# Antibody Fv replacements against an archaeal CTP synthetase

The binder, an antibody Fv, covered an acidic surface of CTP synthetase from a Halobacteriales archaeon, where a proline-rich loop ran into a short helix bearing aspartates and leucines. The target sequence may represent one domain of the enzyme. All structures here were computed, and every binding outcome was inferred from them rather than measured.

Target: MKIIFFGSGGDLSFSLSNQGFEIEEMPTSGDVYAPPADLILDADLLVITDTSDPTGILLCRELNPDIKTIVYSKDELSDFLRPQIDFALDPQLFPPDLVAEEISNLFS

Starting design: VH: EVKLVESGGGLVAPGGSLKLSCAASGFDFSSFRMSWVRQTPEKRLEWVAYIRYKLEIKYYPDTVKGRFTISRDNAKNTLYLQMSSLKSEDTAIYYCIRTKSVDRYWGQGTTLTVSS VL: DVLMTQTPLSLPVSLGDQASISCRSSQTLRQGPDNSFLEWYLQKPGQSPKLLIYRHNRKASGVPDRFSGSGSGTDFTLKISRVEAEDLGVYYCFQSFFLPGTFGGGTKLEIK

Predicted complex (target, then binder):
């Protein structure tokens, strides 16, 4: 079970790793071109904690249309990005260990 | 032990059709992304089809799109490549590939010859 | 499609020599620090290709220490520190960053 993170995974990434998920965090530096197709094709879940650049997110959904997509951020979603998201969760309302458990149940 | 055994190759006239099979064993076939790669007589390697596991998302390069169809039967642990409108440039050894992350396992190959 | 250019096309060596094979991609394969989606394969005569190196510099299981990969982004090198008879065959680089994955044209390593 592989999860791709756009943005910092923080405590959510730690909780998911403890649940046995394989985590791949995309770098936030400007020298990252795009997510590799090889990673996209094997991923089961996309978690977005940084919504500032939707380009990689859109590529992921083009190459893997079935990938579940969760935004875990307080940021407002653009109208263009909103249809691409299955769930949007506010970290202040949904702590990392609760979200990790829900994700684990979704894929059990 | 992981095994991928391709079969169904042979000699076909241009414009003809042929279906390749890849029998898989020794692993959970339904959990893996599968592909076909061909090697021409000039030793060039070309990825010609892939198929995802749980949902059958498929991809073809333009060189074979519309002529080749990849499919899988997870109950029979078998991958297929249906080829039609065959051309002489389709002559190659066709390999079945199992992919998981960075691990790619290649079968033995089966040979297709398209000759006039 | 991403063009993968290998040099040389043929590399004659003596046993015990160091060998060096180059691969250049038309686009960057870098996902992050020390992580480019470039693989090296060896196809021995009569066999299917076998993985040697993944993520540009990581050795696959069972690959001898004399093999090493290096490079970044667009320029990659496979080195063999001391060529043995079992190393002969055709070496291919492969990129898995872009769809479709694409191979280099191959480098034939020949012993004398």
């Amino acid at each position: 079970m592989k999860i791709i993170f756009f943005g910092s995974g923080g405590d959510l990434s730690f909780s998911l790793s403890n649940q046995g998920f394989e985590i791949e965090e995309m770098p936030t530096s400007g020298d990252v071109y795009a997510p590799p197709a090889d990673l996209i094709l094997d991923a089961d879940l996309l978690v977005i904690t940084d919504t500032s650049d939707p380009t990689g997110i859109l590529l992921c959904r083009e190459l893997n249309p079935d990938i579940k997509t969760i935004v875990y951020s307080k940021d407002e979603l653009s109208d263009f990005l909103r249809p691409q998201i299955d769930f949007a969760l506010d970290p202040q309302l949904f702590p990392p260990d609760l979200v990790a458990e829900e994700i684990s149940n979704l894929f059990s | 032990e992981v095994k991928l055994v391709e079969s169904g190759g042979g000699l076909v006239a241009p414009g003809g059709s042929l279906k390749l099979s890849c029998a898989a064993s020794g692993f959970d076939f339904s959990s893996f992304r599968m592909s076909w790669v061909r090697q021409t007589p000039e030793k060039r390697l070309e990825w010609v089809a892939y198929i995802r596991y749980k949902l059958e998302i498929k991809y073809y390069p333009d060189t074979v799109k519309g002529r080749f169809t990849i499919s899988r039967d997870n109950a029979k642990n078998t991958l297929y490549l249906q080829m039609s409108s065959l051309k002489s440039e389709d002559t190659a050894i066709y390999y079945c590939i199992r992919t998981k992350s960075v691990d790619r396992y290649w079968g033995q190959g089966t040979t297709l010859t398209v000759s006039s | 499609d991403v063009l993968m250019t290998q040099t040389p096309l043929s590399l004659p060596v003596s046993l015990g020599d160091q060998a060096s094979i180059s691969c250049r991609s038309s686009q960057t394969l870098r996902q992050g620090p020390d992580n480019s989606f470039l693989e090296w394969y060896l196809q021995k005569p009569g066999q299917s290709p076998k993985l040697l190196i993944y993520r540009h510099n990581r050795k696959a299981s069972g690959v001898p220490d004399r093999f090493s990969g290096s490079g970044s982004g667009t320029d990659f090198t496979l080195k063999i520190s001391r060529v043995e008879a079992e190393d002969l065959g055709v070496y291919y680089c492969f990129q898995s960053f872009f769809l479709p994955g694409t191979f280099g044209g191959g480098t034939k390593l020949e012993i004398k």

Numbering is sequential along each chain. Binder residues are marked heavy or light, and each step was compared with the baseline, the best design up to then.

## Step 1: light G32->K and F97->Y

Predicted affinity was higher with this pair, which became the baseline. In CDR-L3, light Y97 kept the phenylalanine's packing on target P35 and P36 and its backbone hydrogen bond with A37, while adding a hydrogen bond to the A34 backbone. Light K32, in CDR-L1, only grazed target E24. The new hydroxyl was a plausible contributor, but neither replacement was tested alone.

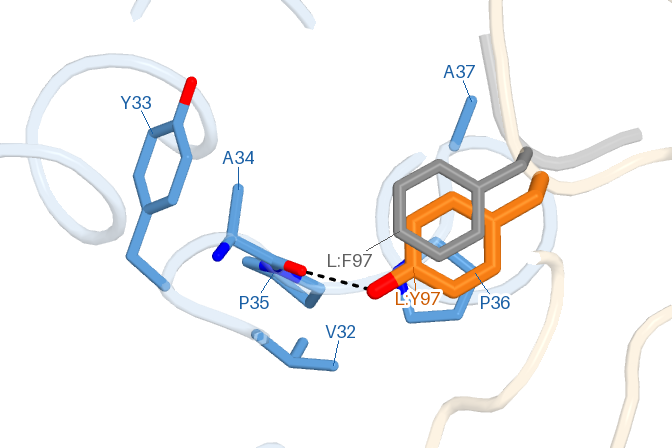
Light F97->Y beside target A34, P35, P36 and A37, with the old side chain gray, the new one orange and the target blue. Only one of the repeated predictions is pictured each time, with dashes for its possible hydrogen bonds; only those that persist from model to model count as bonds in the text.

## Step 2: heavy S101->F

This replacement was predicted to weaken binding and was dropped. In CDR-H3, heavy S101 had hydrogen-bonded to target E22. The phenylalanine kept the backbone bond to target D42 but traded the E22 bond for packing on K2, suggesting that this charged spot suited a small hydroxyl better than a ring.

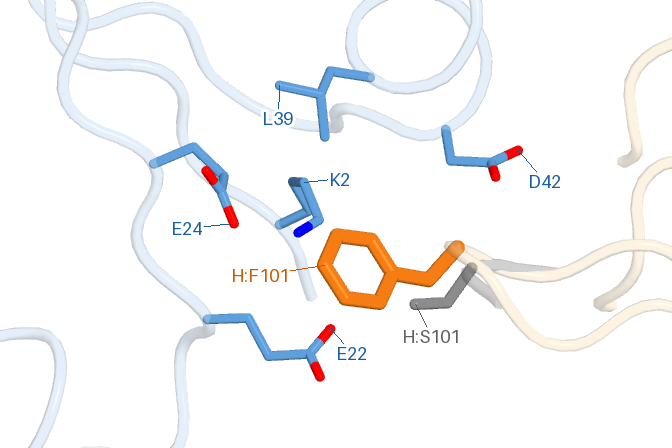
Heavy S101->F near target K2, E22 and D42.

## Step 3: heavy Y50->R and light Y97->W

Predicted binding was greatly reduced, and the baseline stood. Heavy Y50 had packed on target L41, and light Y97 had fitted against the proline-rich loop. The variant could not be placed confidently on the target, so putting a charge beside a leucine and enlarging the ring both remained possible causes.

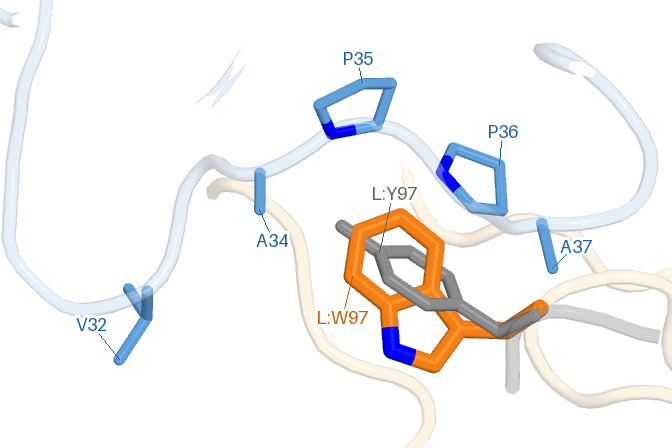
Light Y97->W by target A34, P35, P36 and A37.

## Step 4: heavy Y53->S, light R55->E and L99->M

The predicted effect was strongly negative, and none of these was kept. Heavy Y53 had hydrogen-bonded to target D44, and light L99 had packed on A37 and L63. Light R55 had sat near the like-charged target K2, so reversing its charge might have helped, but no reliable complex emerged to show what each replacement did.

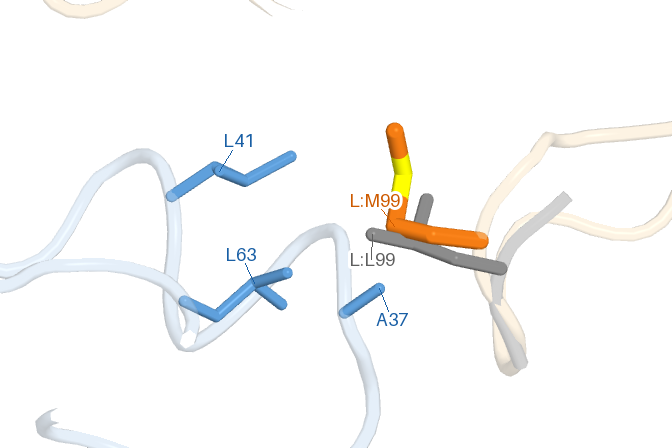
Light L99->M near target A37, L41 and L63.

## Step 5: heavy I57->L and K100->Y, light Y97->E

Predicted affinity was much lower, leaving the baseline in place. Heavy I57 had rested on target P65, while heavy K100 had only brushed D42. Glutamate at light 97 removed a ring from the target's prolines and brought negative charge to an acidic surface. That was a possible cause, although the binding geometry was too uncertain to confirm it.

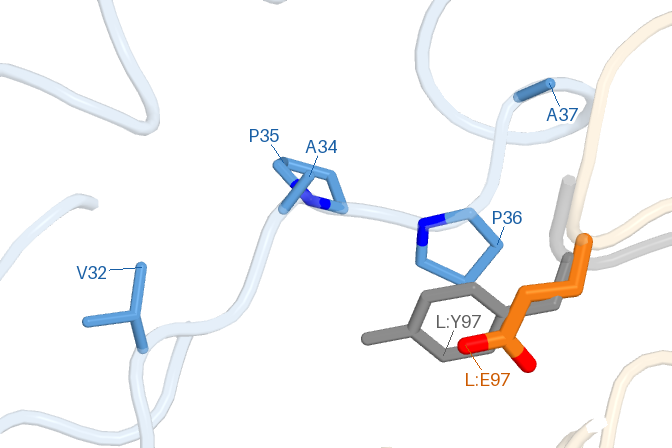
Light Y97->E alongside target A34, P35, P36 and A37.

## Step 6: heavy I57->N and S101->T

Together these were predicted to strengthen binding, and both were carried forward. Heavy N57, in CDR-H2, still packed on target P65. Heavy T101 gave up the bond to target E22 and kept its backbone bond to D42, adding hydrogen bonds to the D42 side chain and D38 backbone. Heavy R33 and light S96 also gained hydrogen bonds to target D38. A richer network around the aspartates may have explained the gain.

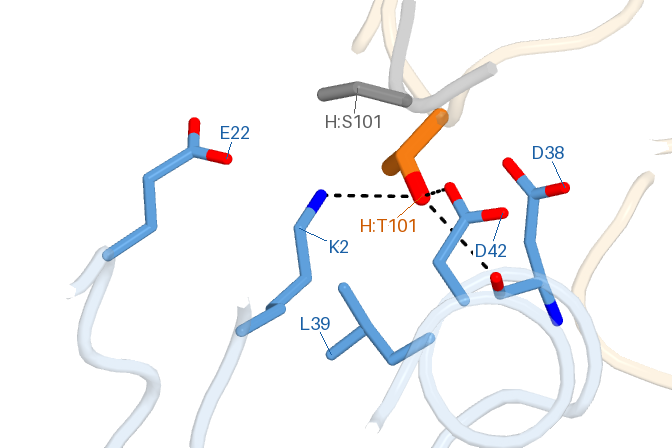
Heavy S101->T among target E22, D38 and D42.

## Step 7: heavy E56->D and light F37->Y

Predicted binding was essentially unchanged, so the baseline was retained. Neither acid at heavy 56 made a lasting target contact. In CDR-L1, light Y37 packed on target P36 and D38 but lost the phenylalanine's contact with L39. Elsewhere, heavy R52 gained packing on target L41, and heavy K54 on D66.

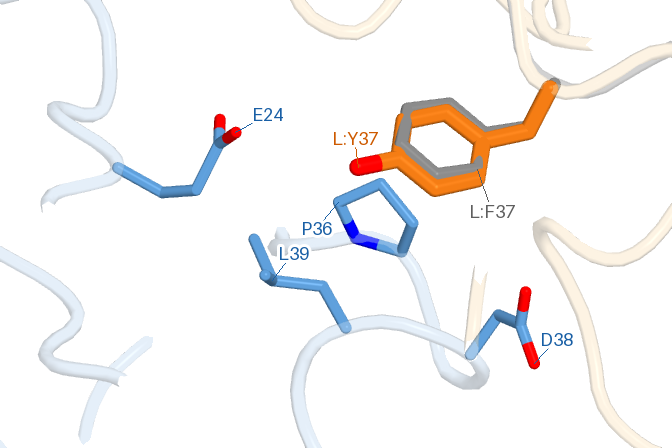
Light F37->Y next to target P36, D38 and L39.

## Step 8: light F37->Y and S96->V

This pair was predicted to weaken binding sharply and was discarded. Light Y37 now packed only on target P36. Light V96 kept the backbone bond and packing with target D38, but lacked the serine hydroxyl that had bonded to it. Because the tyrosine had been tolerated in step 7, the valine, or its combination with the tyrosine, was the likelier problem.

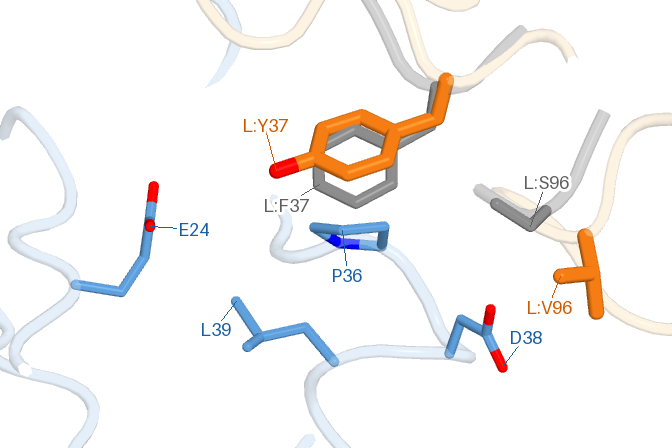
Light F37->Y and S96->V around target P36, D38 and L39.

## Step 9: heavy R33->W and light R55->Y

Predicted affinity was far lower, and neither replacement was adopted. In CDR-H1, heavy R33 had formed salt bridges with target D38 and D42 and packed on L41, whereas light R55 had scarcely reached L39. The model gave no dependable arrangement, but tryptophan cannot form salt bridges, making their loss a reasonable suspect.

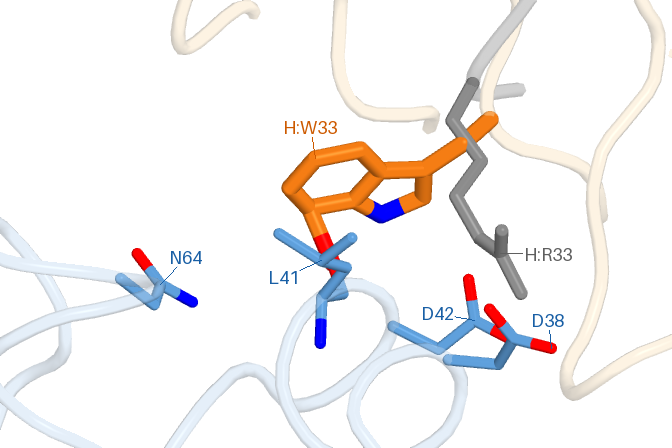
Heavy R33->W facing target D38, L41 and D42.

## Step 10: heavy R33->Y, light F37->Y and S96->V

The baseline stayed, as the predicted effect was strongly negative. The variant combined the light pair from step 8 with loss of the heavy R33 charge, altering residues that had all touched target D38. Its placement was uncertain, and their separate effects could not be resolved.

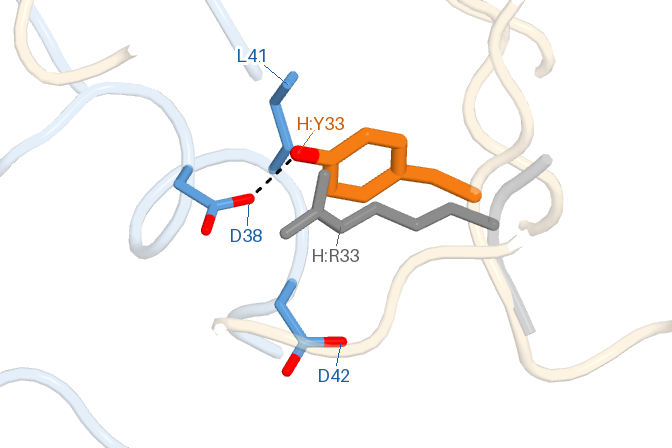
Heavy R33->Y near target D38, L41 and D42.

## Step 11: heavy Y53->I, light F37->W and Y97->W

Predicted binding was severely reduced, and the set was dropped. Isoleucine could not reproduce the hydrogen bond from heavy Y53 to target D44. Both light positions had packed on target P36, so paired tryptophans may have crowded it, though there was no trustworthy complex to check.

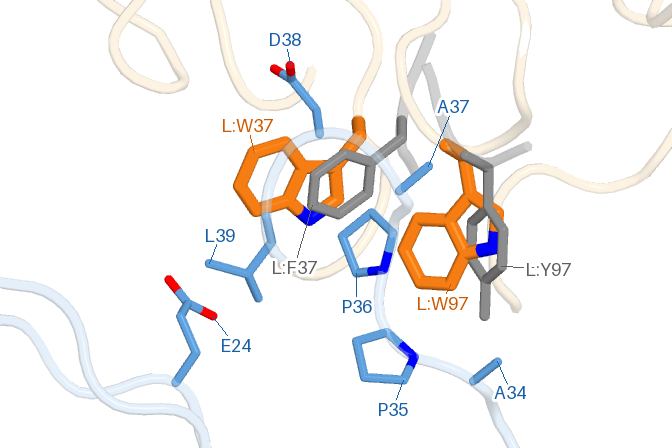
Light Y97->W and F37->W around target P35, P36, D38 and L39.

## Step 12: heavy R52->Y and light R55->M

These replacements gave much lower predicted affinity and were not kept. In CDR-H2, heavy Y52 preserved the arginine's contacts with target N64, but packed on L41 instead of bonding to its backbone. Light M55 made no stable contact, and light L99 lost target L63. These modest shifts did not fully explain the drop; removing positive charges near an acidic surface may have contributed.

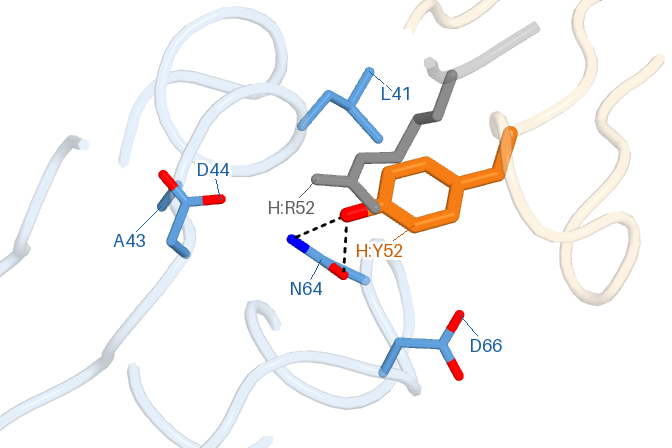
Heavy R52->Y among target L41, D44, N64 and D66.

## Step 13: light Q31->F

Predicted binding was improved, and this variant became the baseline. In CDR-L1, light Q31 had hydrogen-bonded to target E24 and packed on M26 and P36. The phenylalanine gave up that bond but packed across target E24, M26, P27, V32, P35, P36 and L39. Light K32 gained a bond to the target E25 backbone, while light L99 lost packing on A37 and L41. Covering this largely nonpolar patch apparently outweighed the losses.

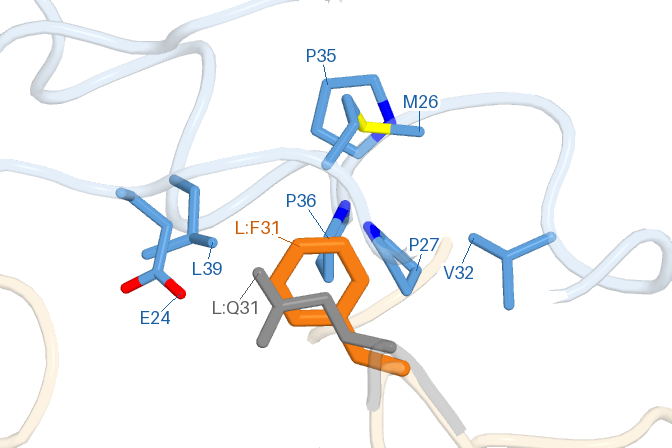
Light Q31->F against target M26, P27, V32, P35, P36 and L39.

## Step 14: heavy R33->Y and L55->F

The predicted effect was negative, and the baseline held. Heavy Y33 still packed on target L41 but lost the salt bridges to D38 and D42. Heavy F55 packed on target D66 as the leucine had. Heavy K54 also lost its salt bridge to target D44, and new packing by heavy Y59 on L63 apparently did not compensate for the missing charge pairs.

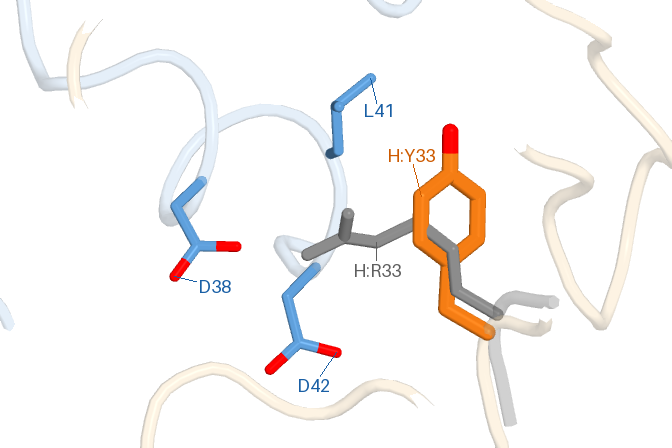
Heavy R33->Y beside target D38, L41 and D42.

## Step 15: heavy K54->S, light F37->Y and G101->F

This set was predicted to strengthen binding and became the baseline. Light F101, in CDR-L3, packed on target A37, D38 and L41, where glycine had made no consistent contact. Light Y37 preserved the phenylalanine's packing. Heavy S54 exchanged a salt bridge with target D44 for a hydrogen bond to D66. Heavy R52 gained salt bridges to both aspartates but lost its bond to N64, and heavy Y53 released D44. Either the added packing or the rearranged polar contacts could have driven the gain.

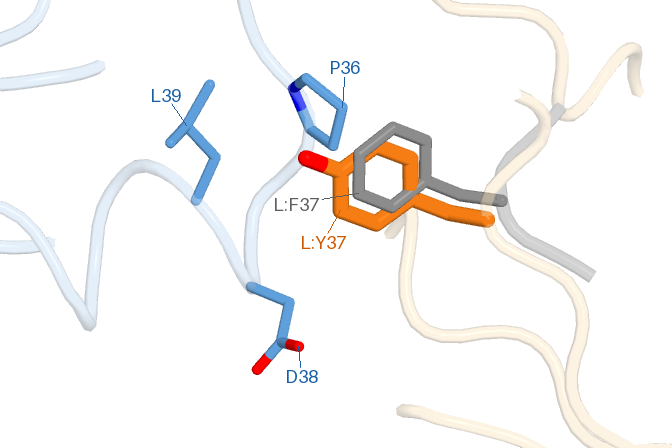
Light F37->Y by target P36, D38 and L39.

## Step 16: heavy R33->Q, light F31->L and L99->S

Predicted affinity was lower, so these were left out. Heavy Q33 made a hydrogen bond to target D42 in place of the arginine's salt bridges. Light L31 no longer reached target V32, P35 or L39, and light S99 lost L63 and only skimmed A37. Each replacement thinned the interface, so none could be singled out.

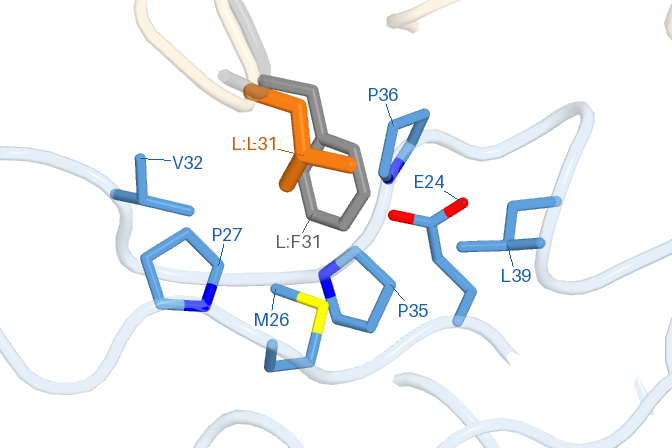
Light F31->L near target M26, P27, V32, P35, P36 and L39.

## The resulting design

The best design came from step 15 and carried heavy K54->S, I57->N and S101->T with light Q31->F, G32->K, F37->Y, F97->Y and G101->F. Its interface was modelled confidently, and its predicted affinity was far higher than that of the starting design.

Final design: VH: EVKLVESGGGLVAPGGSLKLSCAASGFDFSSFRMSWVRQTPEKRLEWVAYIRYSLENKYYPDTVKGRFTISRDNAKNTLYLQMSSLKSEDTAIYYCIRTKTVDRYWGQGTTLTVSS VL: DVLMTQTPLSLPVSLGDQASISCRSSQTLRFKPDNSYLEWYLQKPGQSPKLLIYRHNRKASGVPDRFSGSGSGTDFTLKISRVEAEDLGVYYCFQSYFLPFTFGGGTKLEIK

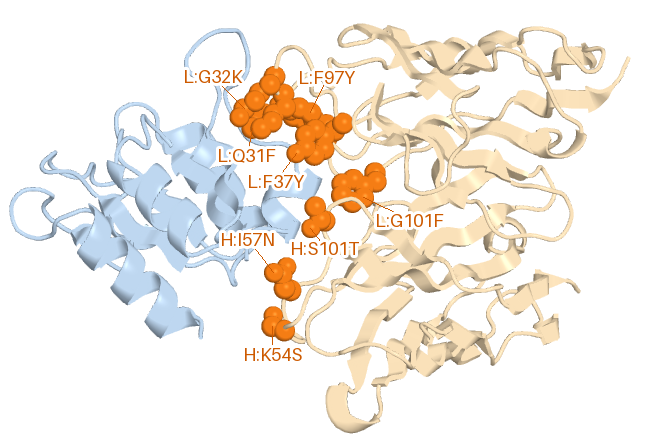
The whole final complex, with the target pale blue, the binder pale orange and side chains that differ from the start as orange spheres.

## What the predictions favored

The predictions favored arginines facing the target's aspartates: heavy R33 at D38 and D42, heavy R104 at D38, and heavy R52 at D44 and D66. Small polar side chains completed this network, with heavy T101 at target D42, heavy S54 and N57 at D66, and light S96 against D38. At the edge, light K32 paired with target E24.

Nonpolar parts of the target suited aromatic rings. Light F31 covered the patch around target M26, V32 and P36, and was the only gain traced to a single replacement. Light Y37 and Y97 flanked target P36, while light F101 and heavy Y50 met L41. Light L99 added aliphatic packing on target A37 and L63.

The predictions disfavored phenylalanine at heavy 101. Variants that replaced heavy R33 or R52, put valine at light 96, or put tryptophan or glutamate at light 97 also had lower predicted affinity, although each carried other replacements that may have shared the responsibility.